# Nanobody mutations at a mixed polar and hydrophobic site on a Lactobacillaceae flavoprotein

The site posed a problem of mixed chemistry. Exposed aliphatic side chains lay among charged groups and a strand with available backbone hydrogen bonds, so a binder had to cover nonpolar surface without leaving polar groups buried and unpaired. The target was a flavoprotein domain-containing protein from Lactobacillaceae, possibly a single domain of it, and the binder was a 125-residue nanobody. All structures and changes in binding were predicted by computation, and none was confirmed by measurement.

Target sequence: MKRILLAGAMDATSQTFVRQLSENNQLQLTVYTPSAVTLPQTVTALTEETLDEGGLTAAMMDQDIVVALIPTIKLANTVTTLITAAQATGTSQVIVSRTDDIVELPGQIRDARRRLMTAHLNFDLVDGLAGVSTLLAVNPAPTAVFDPETSFPIEQMMS

Starting nanobody sequence: DVQLVESGGGSVQAGGSLRLSCAASGKISNVRLMGWFRQAPGKEREGVAAGHRAFGVTYYADSVKGRFTVSLDNAENTVYLQMNSLKPEDTALYYCAARKFFENGALSPELYDYWGQGTQVTVSS

In silico complex, binder last:
């Protein structure tokens, strides 16, 4: 059972993503969000009007993977908060997902990269939910056989 | 603080197979990717294949897709490269490499922090 926290504001697309992940019975999902959400009863929803470092740190306790959904305008500062929380909780894996494709804020992206690179923690930076899905999807199969020649798994991702 | 030791290189005829191994030691708990790079005489070092240690995602150069397979054994801190259907143009010094941050450029050698000393692969016609 892999425990995953998804933290951040949630819209219809991200709620659909959580619902799809929840169909995998090898995952235990928690959502920490200021948004009103409608999610399956198997998903633990921690809803707070304001997300802060203390609440994030508490939500990150005992999680195997943390997925942080961060708009570009808040990227560098939120990454700093995530680094502090990850150090305090010993969180093993963090995926930082930019929730938009804004390119007019290069300082936010540059500063976030620098902070992640110097923190020496287990962080990845991805774009959107597609980036999150790519990192998570390789480990969902219940079959013991993973054929490396079909790195695009025919059984799981038939096109 | 990360040490990488390659093994498994050698000489084979075209169409043959080899399996490379790379054992990692030291401060490896936050290594995000491990991968294989190669350099033929007179050419630039190029990415061959890489794998994400936590999530198992793999990356391949177009020239090796379908012939080469990267795999990771996190219990043994080892990355492997299975090379099948080898061609003379695969002749190169093969390096194991590791990096502690990932965003992009899984096969970009300039983004890797730690390198092994290399193992020679020679494919004769």
């Amino acid at each position: 059972m892999k425990r995953i926290l998804l933290a951040g504001a949630m819209d219809a697309t991200s709620q659909t993503f959580v619902r799809q992940l929840s169909e995998n019975n090898q995952l235990q999902l928690t959502v920490y969000t200021p948004s009103a959400v409608t999610l399956p009863q198997t998903v633990t929803a921690l809803t707070e009007e304001t997300l802060d470092e203390g609440g994030l740190t508490a939500a990150m306790m005992d999680q195997d993977i943390v997925v942080a959904l961060i708009p570009t305008i808040k990227l560098a500062n939120t990454v700093t908060t995530l680094i502090t929380a990850a150090q305090a909780t010993g969180t093993s894996q963090v995926i930082v997902s930019r929730t938009d494709d804004i390119v007019e804020l290069p300082g936010q992206i540059r500063d976030a990269r620098r902070r992640l690179m110097t923190a020496h923690l287990n962080f990845d930076l991805v774009d959107g939910l597609a980036g999150v899905s790519t990192l998570l999807a390789v480990n969902p199969a219940p079959t013991a056989v993973f054929d490396p020649e079909t790195s695009f798994p025919i059984e799981q991702m038939m096109s | 603080d990360v040490q990488l030791v390659e093994s498994g290189g050698g000489s084979v005829q075209a169409g043959g197979s080899l399996r490379l191994s790379c054992a990692a030691s030291g401060k490896i708990s936050n290594v995000r990717l491990m991968g294989w790079f190669r350099q033929a005489p007179g050419k630039e070092r190029e990415g061959v294949a890489a794998g994400h240690r936590a999530f198992g995602v793999t990356y391949y150069a177009d020239s090796v897709k379908g012939r080469f397979t990267v795999s990771l054994d996190n219990a043994e801190n080892t990355v492997y490269l299975q090379m099948n259907s080898l061609k003379p143009e695969d002749t190169a010094l093969y390096y194991c490499a590791a990096r502690k941050f990932f965003e992009n450029g899984a096969l970009s050698p300039e983004l890797y922090d730690y390198w092994g000393q290399g193992t020679q692969v020679t494919v004769s016609s």

Residues were numbered sequentially along each chain, without an antibody numbering scheme. At each step, a script introduced a mutation into the best design so far, termed the baseline, and the variant was compared with that design.

## Contacts around the target's Asp124 and Leu125

Step 1 changed phenylalanine 101 to leucine in CDR3, and the variant was predicted to perform on par with the baseline. Phe101 had rested against Leu116, Met117 and Leu125 of the target. The smaller leucine kept the helical residues Leu116 and Met117 but lost Leu125 as the nanobody shifted. This nonpolar patch apparently accepted an aliphatic side chain as well as a ring. The starting design remained the baseline.

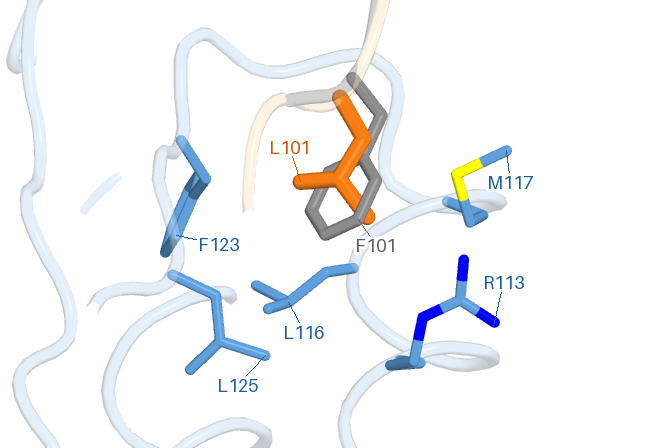
Phenylalanine 101 to leucine near Leu116, Met117 and Leu125, with the old side chain in gray, the new one in orange and target residues in blue. In every panel, a dashed line is a polar contact in that particular model; some don't hold up in repeat predictions, and the text doesn't count them.

Step 2 changed histidine 52 to tyrosine in CDR2, and the predicted result was, in short, far worse. His52 had lain against the target's Asp124 and formed a hydrogen bond with it, whereas the variant could not be placed reliably on the target. Tyrosine can also donate a hydrogen bond, but its greater length may have put the donor in the wrong place.

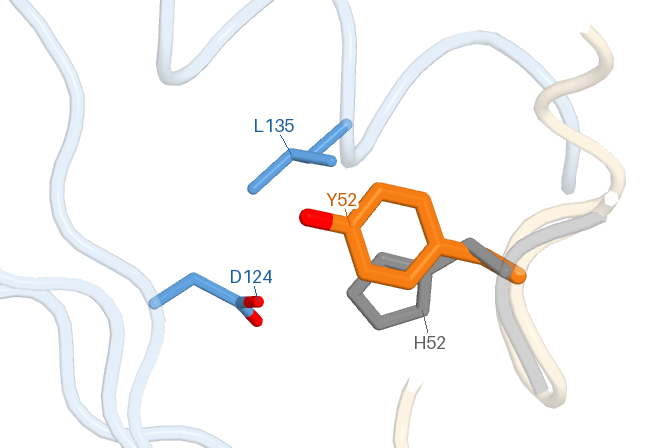
Histidine 52 to tyrosine near target Asp124 and Leu135, with the variant overlaid on the earlier pose.

Step 3 changed glutamate 103 to lysine in CDR3, and binding was expected to be far weaker than the baseline's. Glu103 had formed a salt bridge with the target's Arg113 and also contacted Leu125. No dependable model of the new complex emerged. Reversing the charge presumably replaced attraction to Arg113 with repulsion.

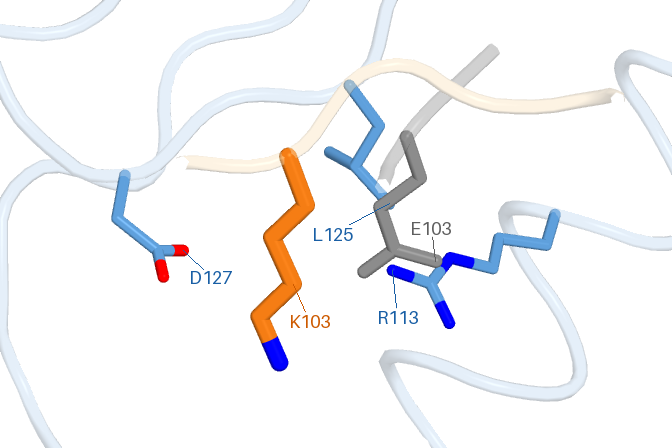
Glutamate 103 to lysine near target Arg113, Leu125 and Asp127.

Step 4 changed arginine 32 to histidine in CDR1, and the variant performed far worse than the baseline in the prediction. Arg32 had made hydrogen bonds to the target's Gln93 and Asn122 and a salt bridge to Asp124. The variant's position was too uncertain to assign contacts. Histidine, being shorter and mostly uncharged, probably could not span these partners.

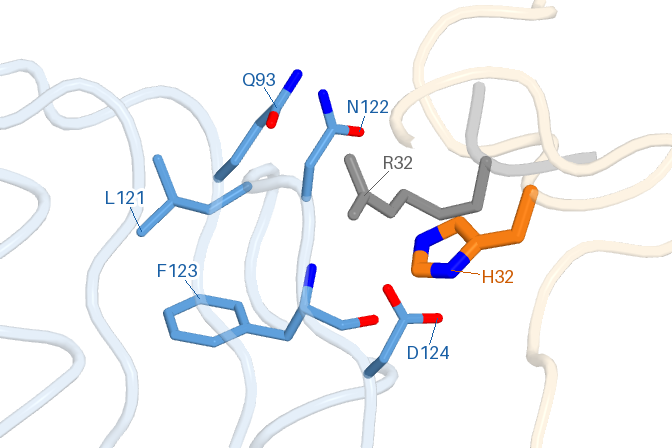
Arginine 32 to histidine near target Gln93, Asn122 and Asp124.

## The target's His120 loop, Leu135 patch and neighboring charges

Step 5 changed asparagine 30 to glycine in CDR1, and the predicted effect was, in a word, neutral. Asn30 had leaned on His120 in a loop of the target. Glycine only grazed Asn122 in a shifted pose, which suggested that the His120 contact contributed little. The mutation was not retained.

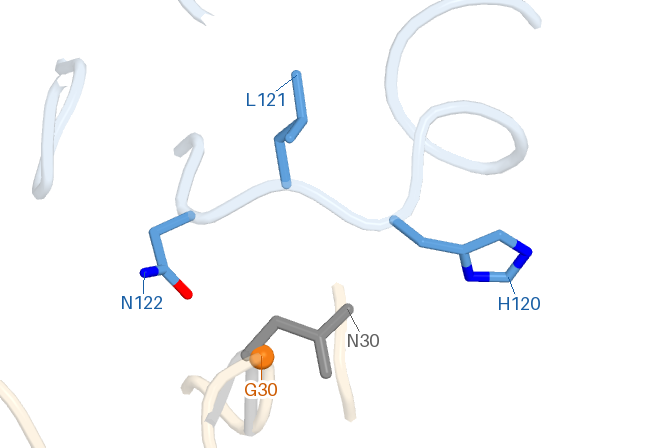
Asparagine 30 to glycine near target His120, Leu121 and Asn122.

Step 6 changed phenylalanine 55 to isoleucine in CDR2, and the variant was expected to bind far more weakly than the baseline. Phe55 had covered a hydrophobic patch formed by the target's Ile65, Ile95 and Leu135. With isoleucine, the binding mode was unresolved. A shorter, branched side chain may have been unable to cover the same surface as the flat ring.

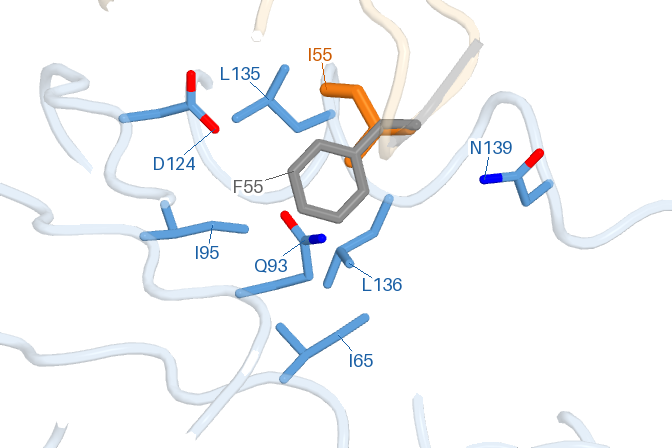
Phenylalanine 55 to isoleucine near target Ile65, Ile95 and Leu135, with the variant overlaid on the earlier pose.

Step 7 changed asparagine 30 to arginine, and modelled performance against the target fell far below the baseline's. The contact with the target's His120 gave way to a complex with no trustworthy orientation. Because glycine had been tolerated here, added bulk or positive charge was a likelier cause than the loss of asparagine.

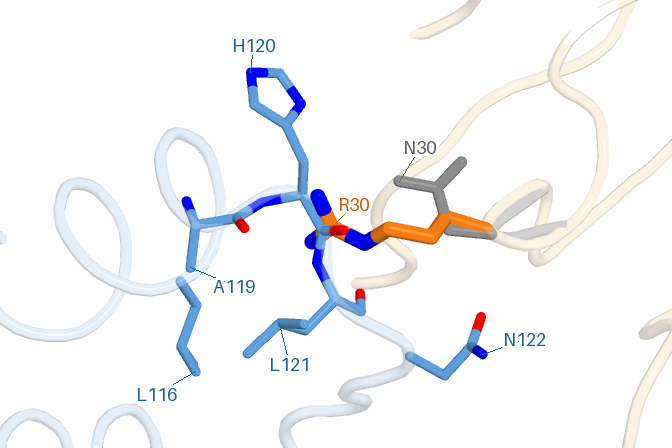
Asparagine 30 to arginine near target His120, Leu121 and Asn122, with the variant overlaid on the earlier pose.

Step 8 changed glutamate 103 to glutamine, and the predicted outcome was, in a word, worse. The salt bridge to the target's Arg113 disappeared, and glutamine only brushed Ile109 and Leu125. The nanobody moved and its Asn104 gained a hydrogen bond to the target's Asp127, without making up the loss. Glutamine is close to glutamate in shape, so the negative charge appeared to matter: removing it was costly, and reversing it had been costlier.

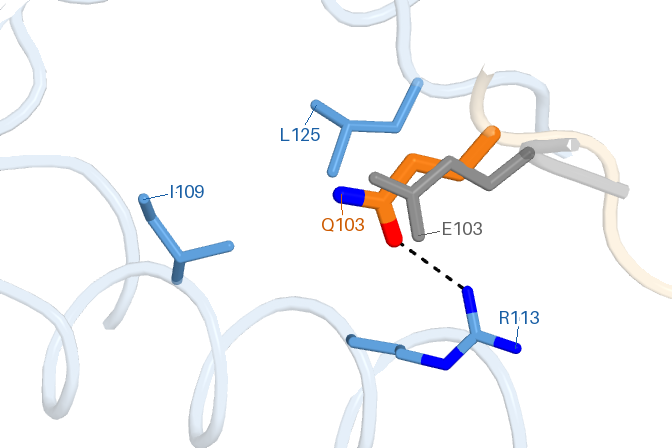
Glutamate 103 to glutamine near target Ile109, Arg113 and Leu125.

Step 9 changed histidine 52 to lysine, for which expected binding was far weaker than the baseline's. Lysine could in principle have replaced the hydrogen bond to the target's Asp124 with a salt bridge, yet the complex could not be modelled with confidence. Together with the tyrosine result, this suggested that histidine's compact shape and donor position mattered more than charge complementarity alone.

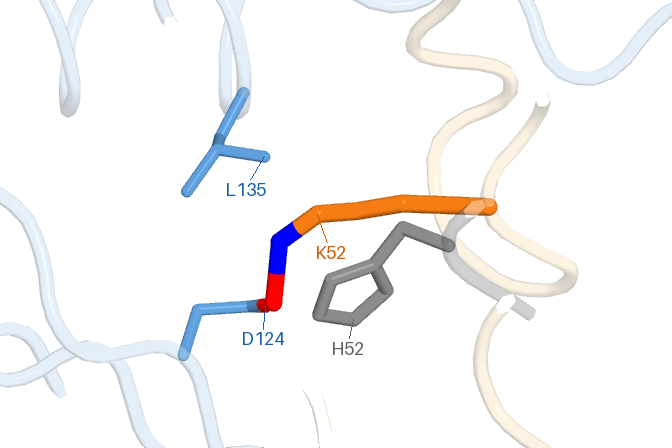
Histidine 52 to lysine near target Asp124 and Leu135.

Step 10 changed phenylalanine 55 to leucine, and the variant was predicted to perform far worse than the baseline. The ring's packing against the target's Ile65, Ile95 and Leu135 was removed, and no reliable arrangement took its place. Leucine branches further from the backbone than isoleucine, so the shortcoming they shared was probably the absence of a broad aromatic face.

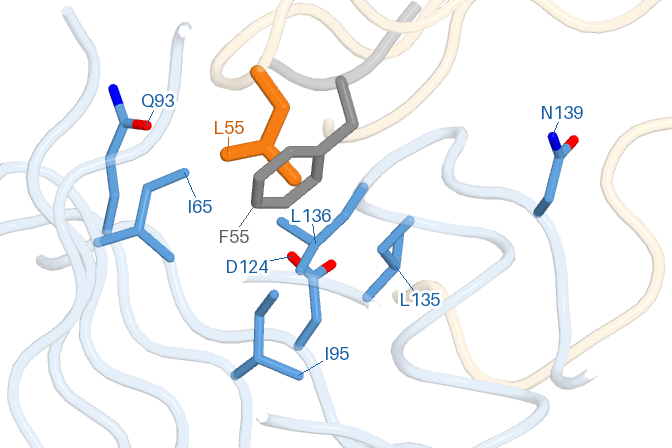
Phenylalanine 55 to leucine near target Ile65, Ile95 and Leu135.

## CDR3 and the tip of CDR2

Step 11 changed arginine 99 to proline near the start of CDR3, and the predicted result was, in a word, better. Neither residue made a persistent contact with the target. The pose shifted, however, bringing the nanobody's Asn30 against the target's Leu121, Phe55 against Gln93, and Lys100 against Met117. Proline restricts the backbone and may have held CDR3 in a more suitable shape, although removal of the arginine could also have contributed. This variant became the baseline.

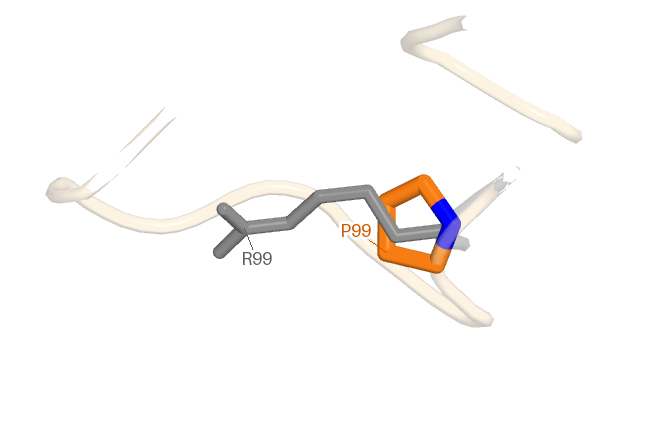
Arginine 99 to proline, with the old binder overlaid on the new pose and no target residue near enough to be drawn.

Step 12 changed phenylalanine 102 to serine, and binding was expected to be on par with the baseline's. Phe102 had contacted the target's Asp124 and Leu135 while its backbone formed a hydrogen bond with that of Leu125. In a shifted pose, serine lost Leu135, added a hydrogen bond to Asp124 and preserved the backbone pairing. The polar contact may have offset the lost ring, or the backbone may have mattered most. Phe102 was kept.

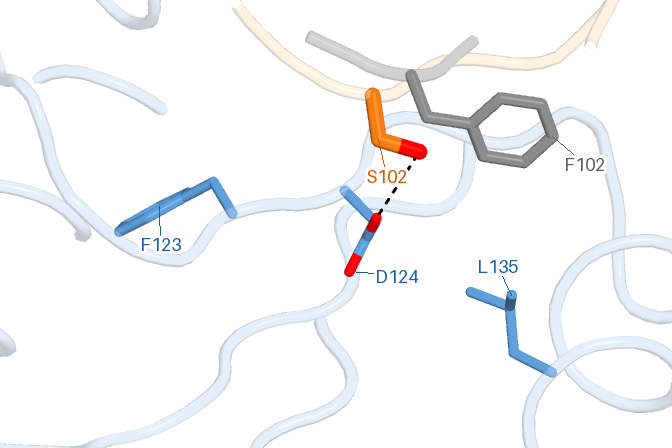
Phenylalanine 102 to serine near target Phe123, Asp124 and Leu135.

Step 13 changed phenylalanine 55 to proline, and the variant fared far worse than the baseline in the prediction. The aromatic ring had by then contacted the target's Gln93 as well as Ile65, Ile95 and Leu135, whereas the variant had no well-defined placement. Proline probably covered too little of this patch and may also have distorted CDR2.

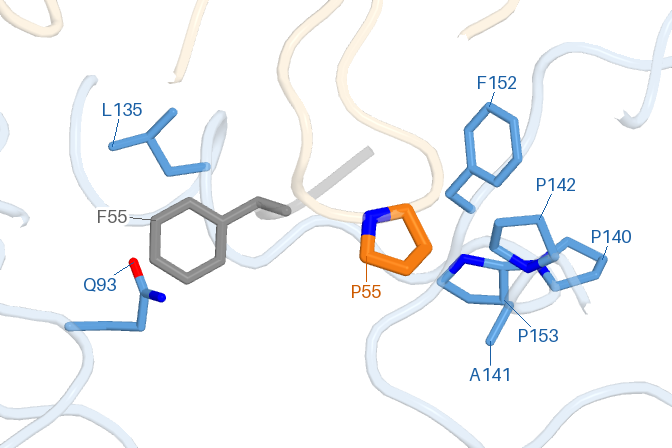
Phenylalanine 55 to proline near target Gln93 and Leu135, with the variant overlaid on the earlier pose.

Step 14 changed asparagine 104 to lysine in CDR3, and the computed outcome was, in short, far worse. Asn104 had paired its backbone with that of the target's Leu125 and formed a hydrogen bond to Asp127. Despite the nearby acid, the lysine variant yielded no credible docking geometry. A short amide may have suited the close approach to this strand better than a long, charged chain.

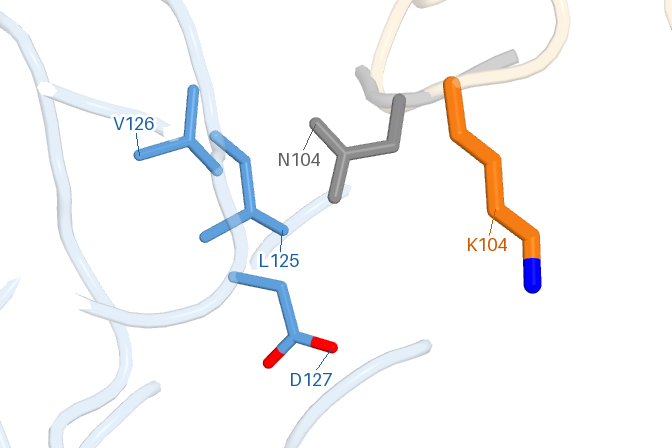
Asparagine 104 to lysine near target Leu125, Val126 and Asp127.

Step 15 again changed phenylalanine 101 to leucine, now alongside Pro99, and binding was expected to be stronger than the baseline's. Leucine kept all of phenylalanine's target partners: Arg113, Leu116, Met117 and Leu125. As the pose adjusted, the nanobody's Arg32 lost its hydrogen bond to Asn122 and Phe55 lost contact with Gln93, so the contacts alone did not explain the gain. The contrast with step 1 suggested that Pro99 positioned the loop so that leucine could still reach Leu125. The mutation was carried forward.

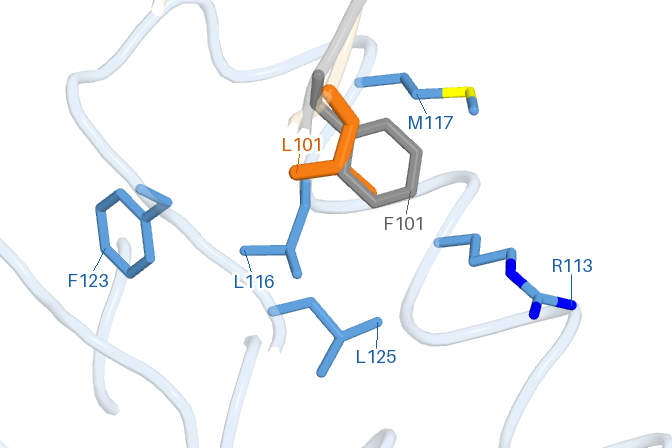
Phenylalanine 101 to leucine near target Arg113, Leu116, Met117 and Leu125.

Step 16 changed phenylalanine 55 to asparagine, and the variant was predicted to perform far worse than the baseline. Where the ring had covered the target's Ile65, Ile95 and Leu135, no contacts could be assigned with confidence. A small polar amide was presumably a poor match for these hydrocarbon side chains, consistent with the other replacements that removed the aromatic face.

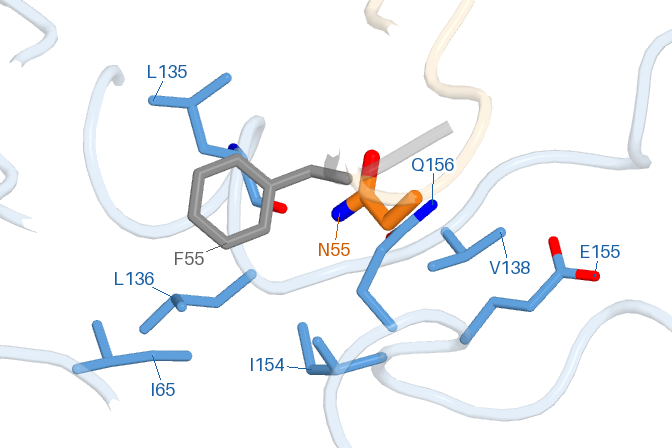
Phenylalanine 55 to asparagine near target Ile65, Leu135 and Leu136, with the variant overlaid on the earlier pose.

## The margins of CDR1 and CDR3

Step 17 changed leucine 33 to alanine in CDR1, and the predicted effect was, in a word, favorable. Neither side chain touched the target consistently, but the nanobody settled differently. Its Phe55 regained the target's Gln93 and its Tyr59 reached Thr134, while Asn104 exchanged a hydrogen bond to Asp127 for backbone pairing with Leu125. Removing bulk beside Arg32 may have allowed the loops to seat more closely. This variant became the baseline.

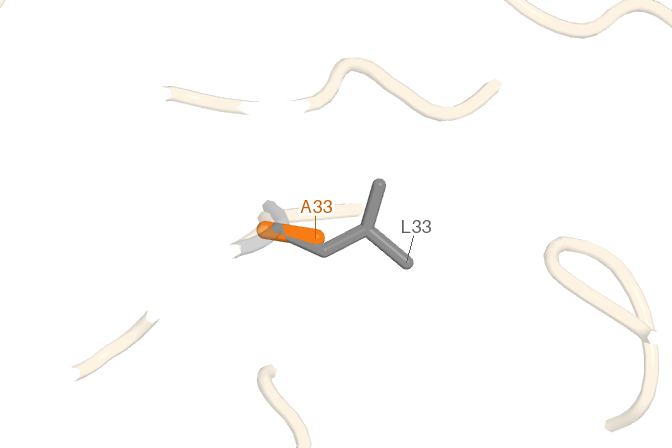
Leucine 33 to alanine, with no target residue near enough to be drawn.

Step 18 changed lysine 100 to isoleucine in CDR3, and expected binding was on par with the baseline's. Lysine had made only marginal contact with the target's Met117, whereas isoleucine packed against it. The pairing was chemically reasonable but seemed to add little, and Lys100 was kept.

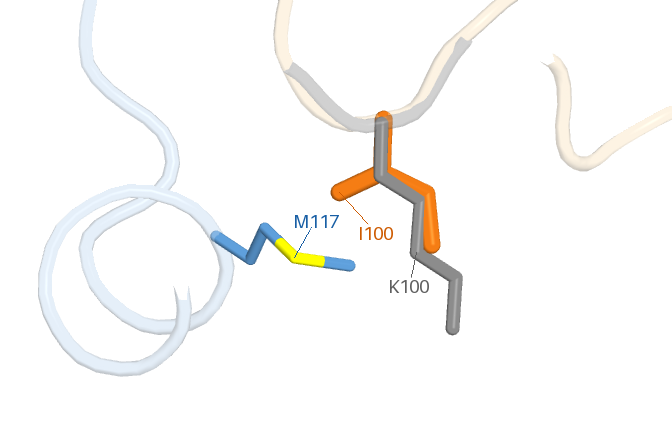
Lysine 100 to isoleucine near target Met117.

## The interface as a whole

The best design was that of step 17, combining leucine 33 to alanine, arginine 99 to proline and phenylalanine 101 to leucine. It was predicted to bind far better than the starting nanobody, and its interface was modelled with confidence.

Final nanobody sequence: DVQLVESGGGSVQAGGSLRLSCAASGKISNVRAMGWFRQAPGKEREGVAAGHRAFGVTYYADSVKGRFTVSLDNAENTVYLQMNSLKPEDTALYYCAAPKLFENGALSPELYDYWGQGTQVTVSS

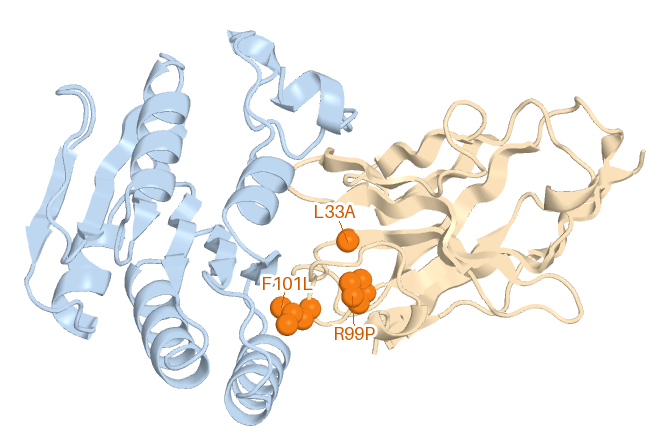
The final complex, with the target in pale blue, the nanobody in pale orange and side chains differing from the start as orange spheres.

The predictions favored a binder that met the target's strand with both backbone and side chains. Nanobody positions 102 and 104 paired with the backbone of Leu125, with phenylalanine or serine accepted at 102 and asparagine preferred to lysine at 104. The target's Asp124 was best served by a long, cationic arginine at 32 and a compact histidine at 52, while Arg113 called for a negative charge at 103.

The hydrophobic patches differed in their preferences. The target's Ile65, Ile95 and Leu135 favored phenylalanine at 55 over every smaller replacement, although no other aromatic residue was tested. Leu116, Met117 and Leu125 favored leucine at 101 once proline occupied 99. That proline and a small alanine at 33 helped without steady target contact, probably by shaping the loops, whereas positions 30 and 100 tolerated glycine and isoleucine, respectively, without gain.

The predictions argued against removing the ring at 55, neutralizing or reversing the charge at 103, shortening Arg32 to histidine, and placing longer side chains at 30, 52 or 104, even where a nearby aspartate made lysine look complementary.